The target is phenylacetic acid degradation protein PaaD from a Rhodospirillaceae bacterium.

Target sequence: MNSTETAKKVASKILERDKTCRSMGICLEYINEGTATLSLEIKEQHVNGHGICHGGIIFTLSDSAFAFACNSRNAASVAQHASVTFIKPADLGDKLFATAKEISLVKRNGIYDVTVTNQNANVIAEFRGYSRTIKGPVLKEN

Starting nanobody, numbered sequentially along the chain: QVQLVESGGGLVQAGGSLRLSCAASGSDVSGSVRGWYRQAPGKQRELVAAILSPRYINYADSVKGRFTLSRDNAKNTVYLQMNSLKPEDTAVYYCNVPISGTYWGQGTQVTVSS

In silico complex, binder last:
Amino acid sequence: MNSTETAKKVASKILERDKTCRSMGICLEYINEGTATLSLEIKEQHVNGHGICHGGIIFTLSDSAFAFACNSRNAASVAQHASVTFIKPADLGDKLFATAKEISLVKRNGIYDVTVTNQNANVIAEFRGYSRTIKGPVLKEN
Amino acid sequence: QVQLVESGGGLVQAGGSLRLSCAASGSDVSGSVRGWYRQAPGKQRELVAAILSPRYINYADSVKGRFTLSRDNAKNTVYLQMNSLKPEDTAVYYCNVPISGTYWGQGTQVTVSS
């Protein structure tokens, strides 16, 4: 399998298992080695007490994009640290796109940047995730 | 780091066409948001068109039906096909990639004469 086929198969497996993405309405738009783009349409259930999209929802979208990217090589990986900076609020009816990009991968440690934009390409948030490779592949071969 | 190079600007008569290109280097930006913005003298920069995902492209109302944004991932390049150009389309056109620190090209001038 080439790297693109591997990334697509891993993403399918993760999506199949990911109840959080499913329940929130998070969709996979693009996957390749070291990169992923996910989307989310902001609906009533995503809005906080100020009437804008909850920061935790934006974090979850970002963390999900990070997870798809850091696992794309079939080396099972988990988050060790993550930070998010909220740049601009997201409103009800917005469609958000989170693109994760591998910045560094040295041995078992990866760094990924996720940029979240709305439907007008305005930056909503910047996220950095730090991954650690764990034992075993994502895809189990018998 | 990502570097962006715009090309394809120029002078054209109203009703004419131009094709702008934005080549990215330094990183593979496939699947990333790719946008075109423009700024006319004395005006604020405005969105023209953006590819937000492989299946979702947003256009400003003022250019819908006249401009077409496309992507060639093999060349790491996006194209803005501008048809039925009007004098009000005169501006410097910039491409961007909103990835960590938001990268912009240097801009390419489009001038539409009446």
């Amino acid at each position: 399998m080439n790297s693109t086929e591997t990334a697509k198969k891993v993403a399918s497996k993760i999506l199949e298992r990911d109840k959080t993405c499913r329940s929130m309405g998070i969709c996979l738009e693009y996957i390749n080695e070291g990169t992923a783009t996910l989307s989310l349409e902001i609906k009533e259930q995503h809005v906080n007490g100020h009437g804008i999209c909850h920061g935790g929802i934006i974090f979850t979208l970002s963390d999900s994009a990070f997870a798809f990217a850091c696992n794309s090589r079939n080396a099972a990986s988990v988050a060790q640290h993550a930070s998010v900076t909220f740049i601009k609020p997201a409103d009800l009816g917005d469609k958000l796109f989170a693109t994760a990009k591998e910045i560094s991968l040295v041995k078992r440690n990866g760094i990924y940047d996720v940029t979240v934009t709305n439907q007008n390409a305005n930056v909503i948030a910047e996220f950095r995730g730090y991954s650690r490779t764990i034992k075993g592949p994502v895809l189990k071969e018998n | 780091q990502v570097q962006l190079v715009e090309s394809g600007g120029g002078l054209v008569q109203a009703g004419g066409s131009l094709r702008l290109s934005c080549a990215a280097s330094g990183s593979d930006v496939s699947g990333s948001v790719r946008g075109w913005y423009r700024q006319a003298p004395g005006k604020q920069r405005e969105l023209v068109a953006a590819i937000l995902s492989p299946r979702y492209i947003n256009y400003a109302d003022s250019v819908k039906g006249r401009f077409t944004l496309s992507r060639d991932n093999a060349k790491n390049t996006v194209y803005l096909q501008m048809n039925s150009l009007k004098p009000e389309d005169t501006a410097v056109y910039y491409c961007n990639v909103p990835i960590s620190g938001t990268y912009w090209g240097q801009g390419t001038q489009v001038t539409v004469s009446s």

All the structures here, and every gain, loss or tie in binding, are computational estimates rather than measurements.

## Design 1: D28W

The first mutation was D28W, in the binder's CDR1, where the aspartate made a backbone hydrogen bond to the target's K101. For the binder carrying D28W, predicted association with the target was strongly disfavored relative to the parent, here the starting nanobody. No reliable pose emerged. A backbone bond needs no particular side chain, but tryptophan's bulk may have disturbed the loop that presented it.

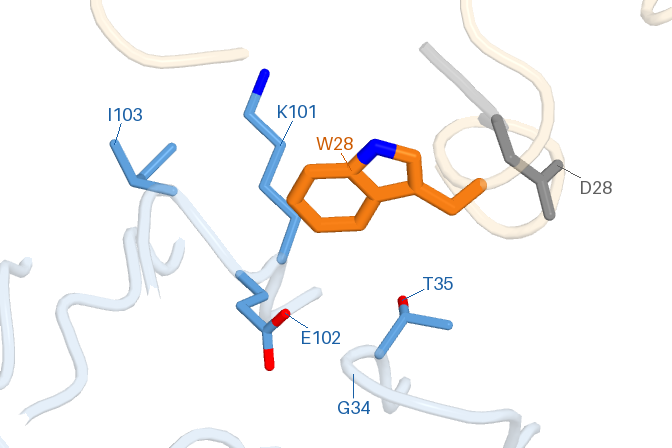
D28W near the target's T35, K101 and I103, with the old side chain in gray, the new one in orange and target residues in blue. The close-ups each come from a single predicted structure, whose polar contacts are dashed; some don't hold up in repeat predictions, and the text doesn't count them.

## Design 2: R55F

In CDR2, R55F replaced an arginine that formed a salt bridge with the target's E29. The mutation was expected to lower affinity sharply. The binder could not be placed on the target with confidence. Phenylalanine has no charge to offer a glutamate, so losing the salt bridge was a plausible cause.

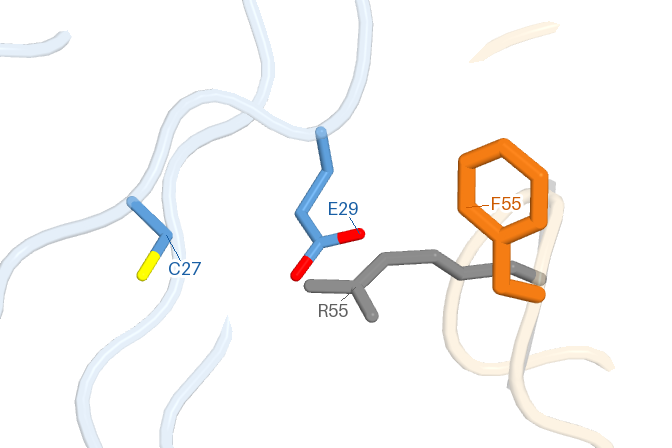
R55F with the target's C27 and E29.

## Design 3: Y56V

Next door, Y56V changed a tyrosine that rested against the target's F97. Seemingly, this variant's predicted affinity was far lower than the parent's. Valine still reached F97, but a small branched side chain probably made a poor substitute for a broad ring lying against another aromatic.

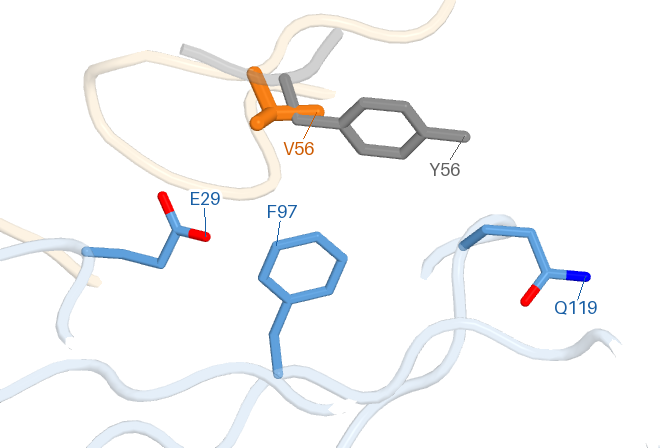
Y56V with the target's E29, F97 and Q119.

## Design 4: D28Y

D28Y returned to the CDR1 aspartate whose backbone bonded to the target's K101. By prediction, the binder with D28Y bound much less avidly than the parent. As with tryptophan, its pose was uncertain. Both aromatics added bulk and removed a negative charge near a lysine, and either effect could have mattered.

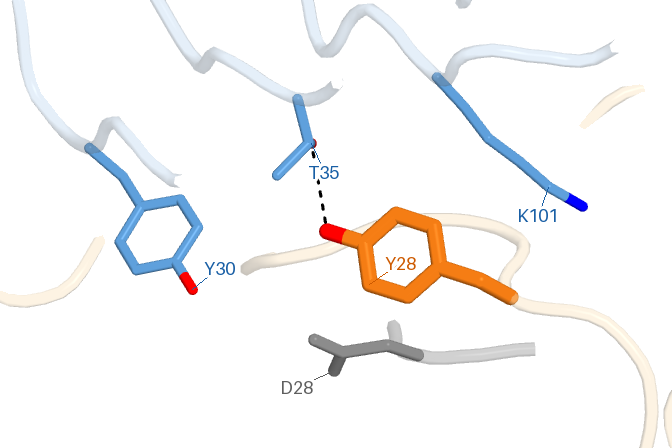
D28Y with the target's Y30, T35 and K101.

## Design 5: N58V

N58V altered a CDR2 asparagine that hydrogen-bonded to the backbone of Q119, in a target loop. Adding it to the binder was predicted to make binding weaker. Valine only grazed Q119. Its side chain cannot hydrogen-bond, which likely left that stretch of target backbone without its partner.

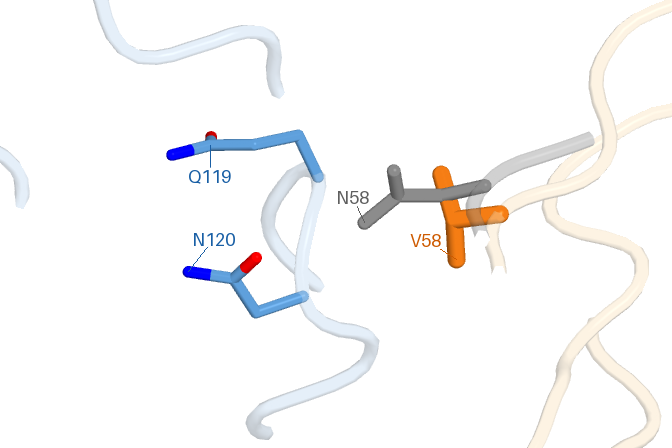
N58V with the target's Q119 and N120.

## Design 6: R55L

R55L put leucine in place of the arginine paired with the target's E29. Computed association was heavily disfavored relative to the parent, and again there was no trustworthy pose. An aromatic and an aliphatic replacement had now fared alike, suggesting that a hydrophobic side chain could not stand in for arginine's charged, polar tip.

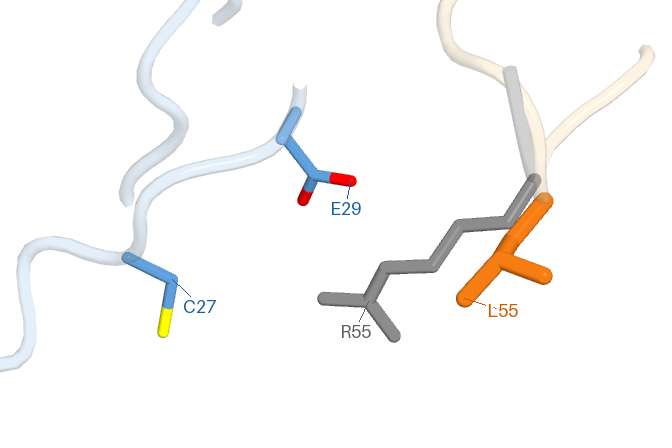
R55L with the target's C27 and E29.

## Design 7: I99T

In CDR3, I99T changed an isoleucine that only brushed the target's T115. The mutation was expected to leave affinity about intact. Threonine made glancing contact with K101 and T115, while the binder's neighboring S100 lost its hydrogen bond to the target's D113. Position 99 apparently contributed little in this setting, and the lost bond carried no evident cost. The parent stayed, with its isoleucine.

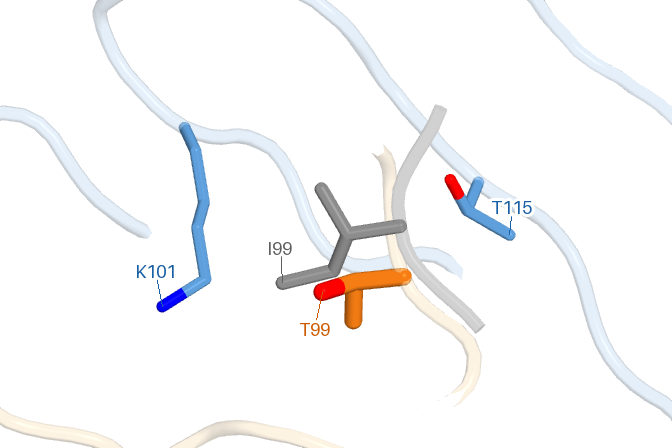
I99T with the target's K101 and T115.

## Design 8: P98L

P98L replaced the CDR3 proline that sat against the target's T117. The variant's modelled affinity was higher than the parent's. Leucine settled against the target's V123 instead, and the binder's G31 gained a backbone hydrogen bond to the target's T99. The longer side chain probably found a better hydrophobic partner in valine, and removing proline's constraint may have let the binder seat differently. This design became the parent.

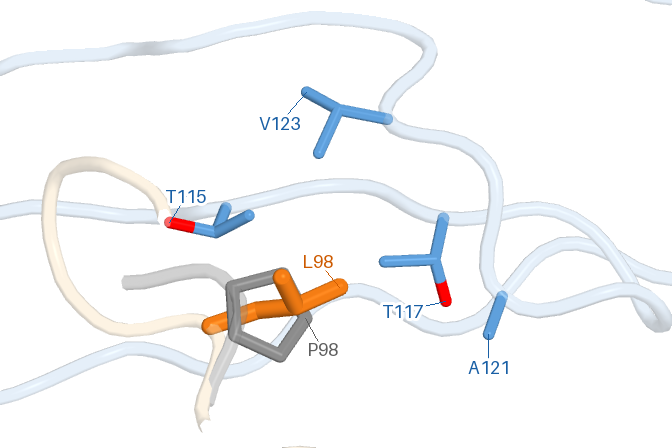
P98L with the target's T115, T117, A121 and V123.

## Design 9: S100N

S100N changed a CDR3 serine that nestled against the target's D113 and hydrogen-bonded to it, while its backbone bonded to T115. The binder with S100N was predicted to bind less avidly than the parent. Asparagine kept a hydrogen bond to D113 but lost both the snug fit and the T115 bond. It may have been too large to let the backbone approach closely.

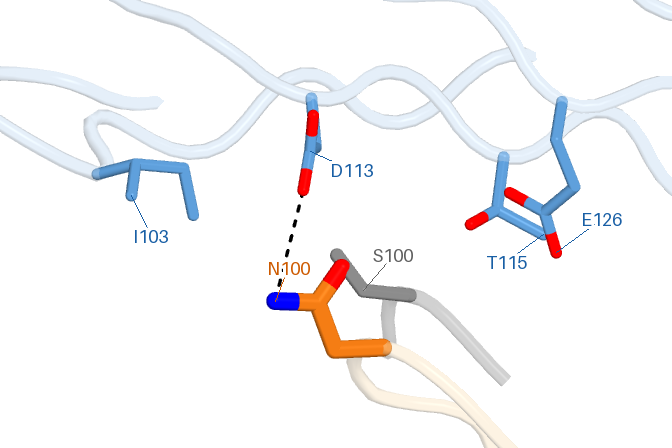
S100N with the target's I103, D113, T115 and E126.

## Design 10: S100A

S100A removed the hydroxyl from the same serine, the partner of the target's D113 and T115. This mutation was expected to make binding weaker. Alanine still lay against D113 but hydrogen-bonded to neither residue. Both replacements had lost the backbone bond to T115, hinting that serine's small size and hydroxyl together held the loop in position.

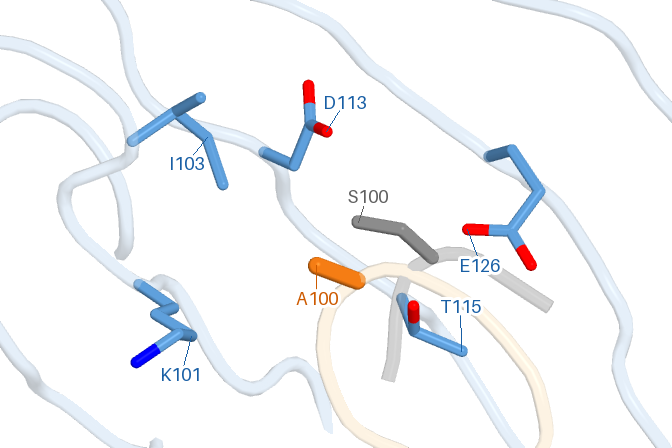
S100A with the target's K101, D113 and T115.

## Design 11: L52V

L52V shortened a CDR2 leucine that touched the target's F97, Q119 and A121. In the prediction, association was disfavored relative to the parent. Valine kept F97 and Q119 but no longer reached A121.

Other contacts shifted too. The binder's D28 traded its backbone bond to K101 for hydrogen bonds to the target's Y30 and N32, and its V33 met T117. Meanwhile, the binder's L47 and S53 lost their packing against N120 and E29, respectively. Leucine's extra reach seemed to help keep the whole interface seated.

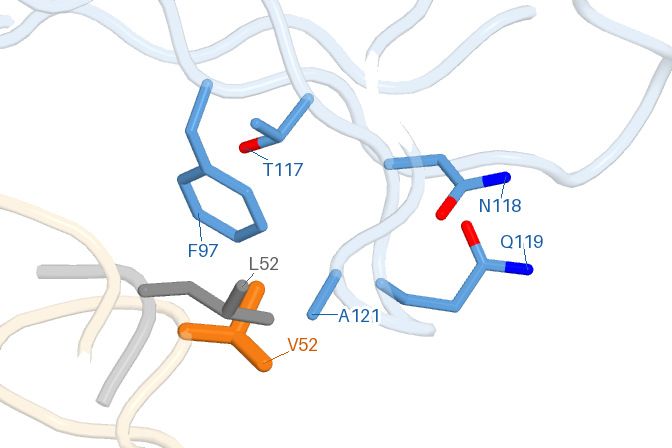
L52V with the target's F97, Q119 and A121.

## Design 12: G31S

G31S added a side chain to a CDR1 glycine whose backbone hydrogen-bonded to the target's T37 and T99. It was expected to lower affinity. Serine lay against Y30 and T35 and hydrogen-bonded to T35 and K101, but the original backbone bonds were gone. Glycine probably allowed a close approach to the target's strands that these new contacts could not make up for.

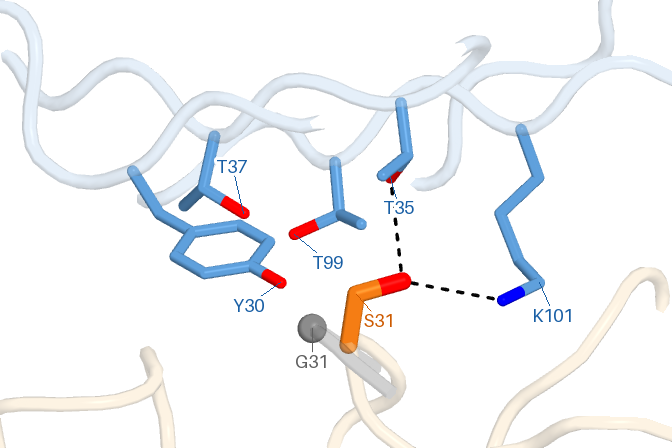
G31S with the target's Y30, T35, T37, T99 and K101.

## Design 13: Y56R

Y56R revisited the CDR2 tyrosine, which in this parent rested on the target's K95 as well as F97. Computed affinity was far lower than the parent's. Arginine still touched F97, and the binder's V33 picked up contact with T117, but the new positive charge sat close to K95. Repulsion likely added to the problem shared with valine, the loss of the aromatic ring.

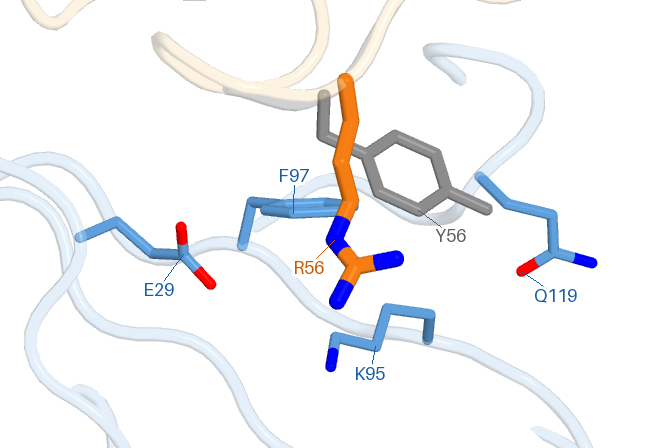
Y56R with the target's E29, K95, F97 and Q119.

## Design 14: R34M

R34M replaced a CDR1 arginine that had no consistent contact with the target. The binder with R34M was predicted to bind more avidly than the parent. Methionine made no lasting contact either, so the contacts did not explain the gain. This design became the parent, carrying both P98L and R34M.

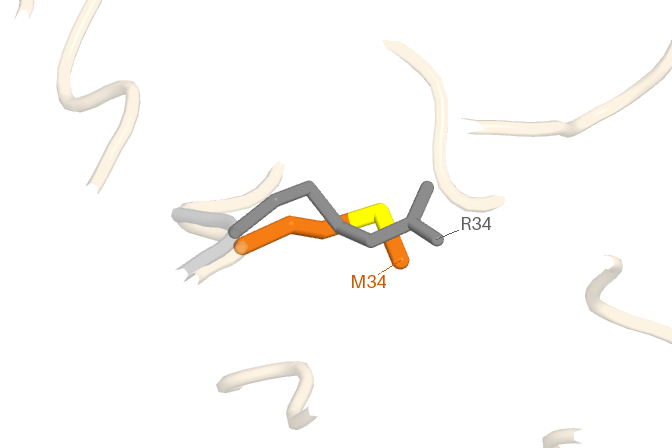
R34M, with no target residue near enough to be drawn.

## Design 15: P54T

P54T changed the CDR2 proline that leaned on the target's Y30. Adding it was expected to make binding much weaker. Threonine left Y30 and only skimmed E29. The binder's S53 lost its hydrogen bond to E29, Y56 shifted from Q119 to E29, and L98 came off V123. New contacts from the binder's S30 to Y30 and V33 to T117 evidently did not compensate. Proline probably both fitted against the tyrosine ring and held CDR2 in shape.

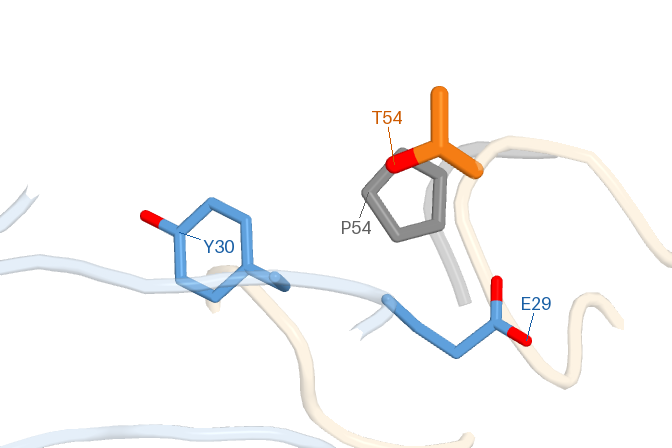
P54T with the target's E29 and Y30.

## What the target wants

The best design was the starting nanobody with P98L and R34M. It had a confidently modelled interface and was predicted to bind far better than the start.

Final sequence: QVQLVESGGGLVQAGGSLRLSCAASGSDVSGSVMGWYRQAPGKQRELVAAILSPRYINYADSVKGRFTLSRDNAKNTVYLQMNSLKPEDTAVYYCNVLISGTYWGQGTQVTVSS

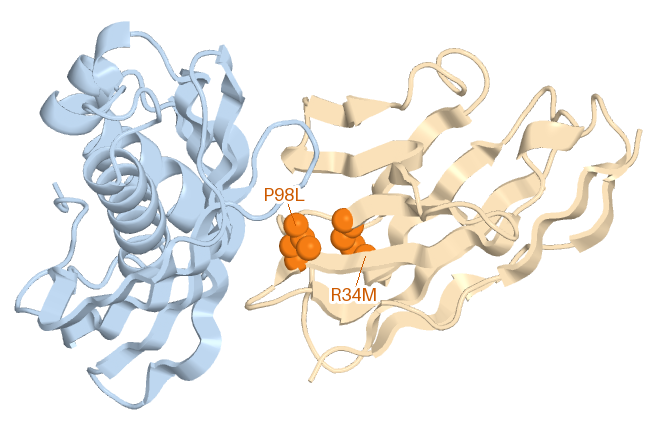
The final complex, with the target in pale blue, the binder in pale orange and the side chains changed by P98L and R34M as orange spheres.

The predictions favored a well-preserved CDR2 around the target's E29, Y30, F97 and Q119. That meant leucine's reach at binder position 52, proline at 54, an aromatic ring at 56 and a hydrogen-bonding asparagine at 58, with S53 bonded to E29. Arginine was preferred over hydrophobic residues at 55, although its salt bridge was not among the final model's contacts.

CDR1 gripped the target's T37, T99 and K101 through its backbone, and the predictions favored aspartate at 28 and glycine at 31. In CDR3, they favored a hydrophobic leucine at 98 to meet V123 and a small, polar serine at 100 for D113 and T115. Position 99 tolerated threonine, and methionine was preferred at 34 for reasons that remained unclear.

The changes to avoid, by these predictions, were bulky aromatics at 28, a positive charge beside the target's K95, smaller side chains against F97, and swaps that gave up the backbone hydrogen bonds at 31 or 100.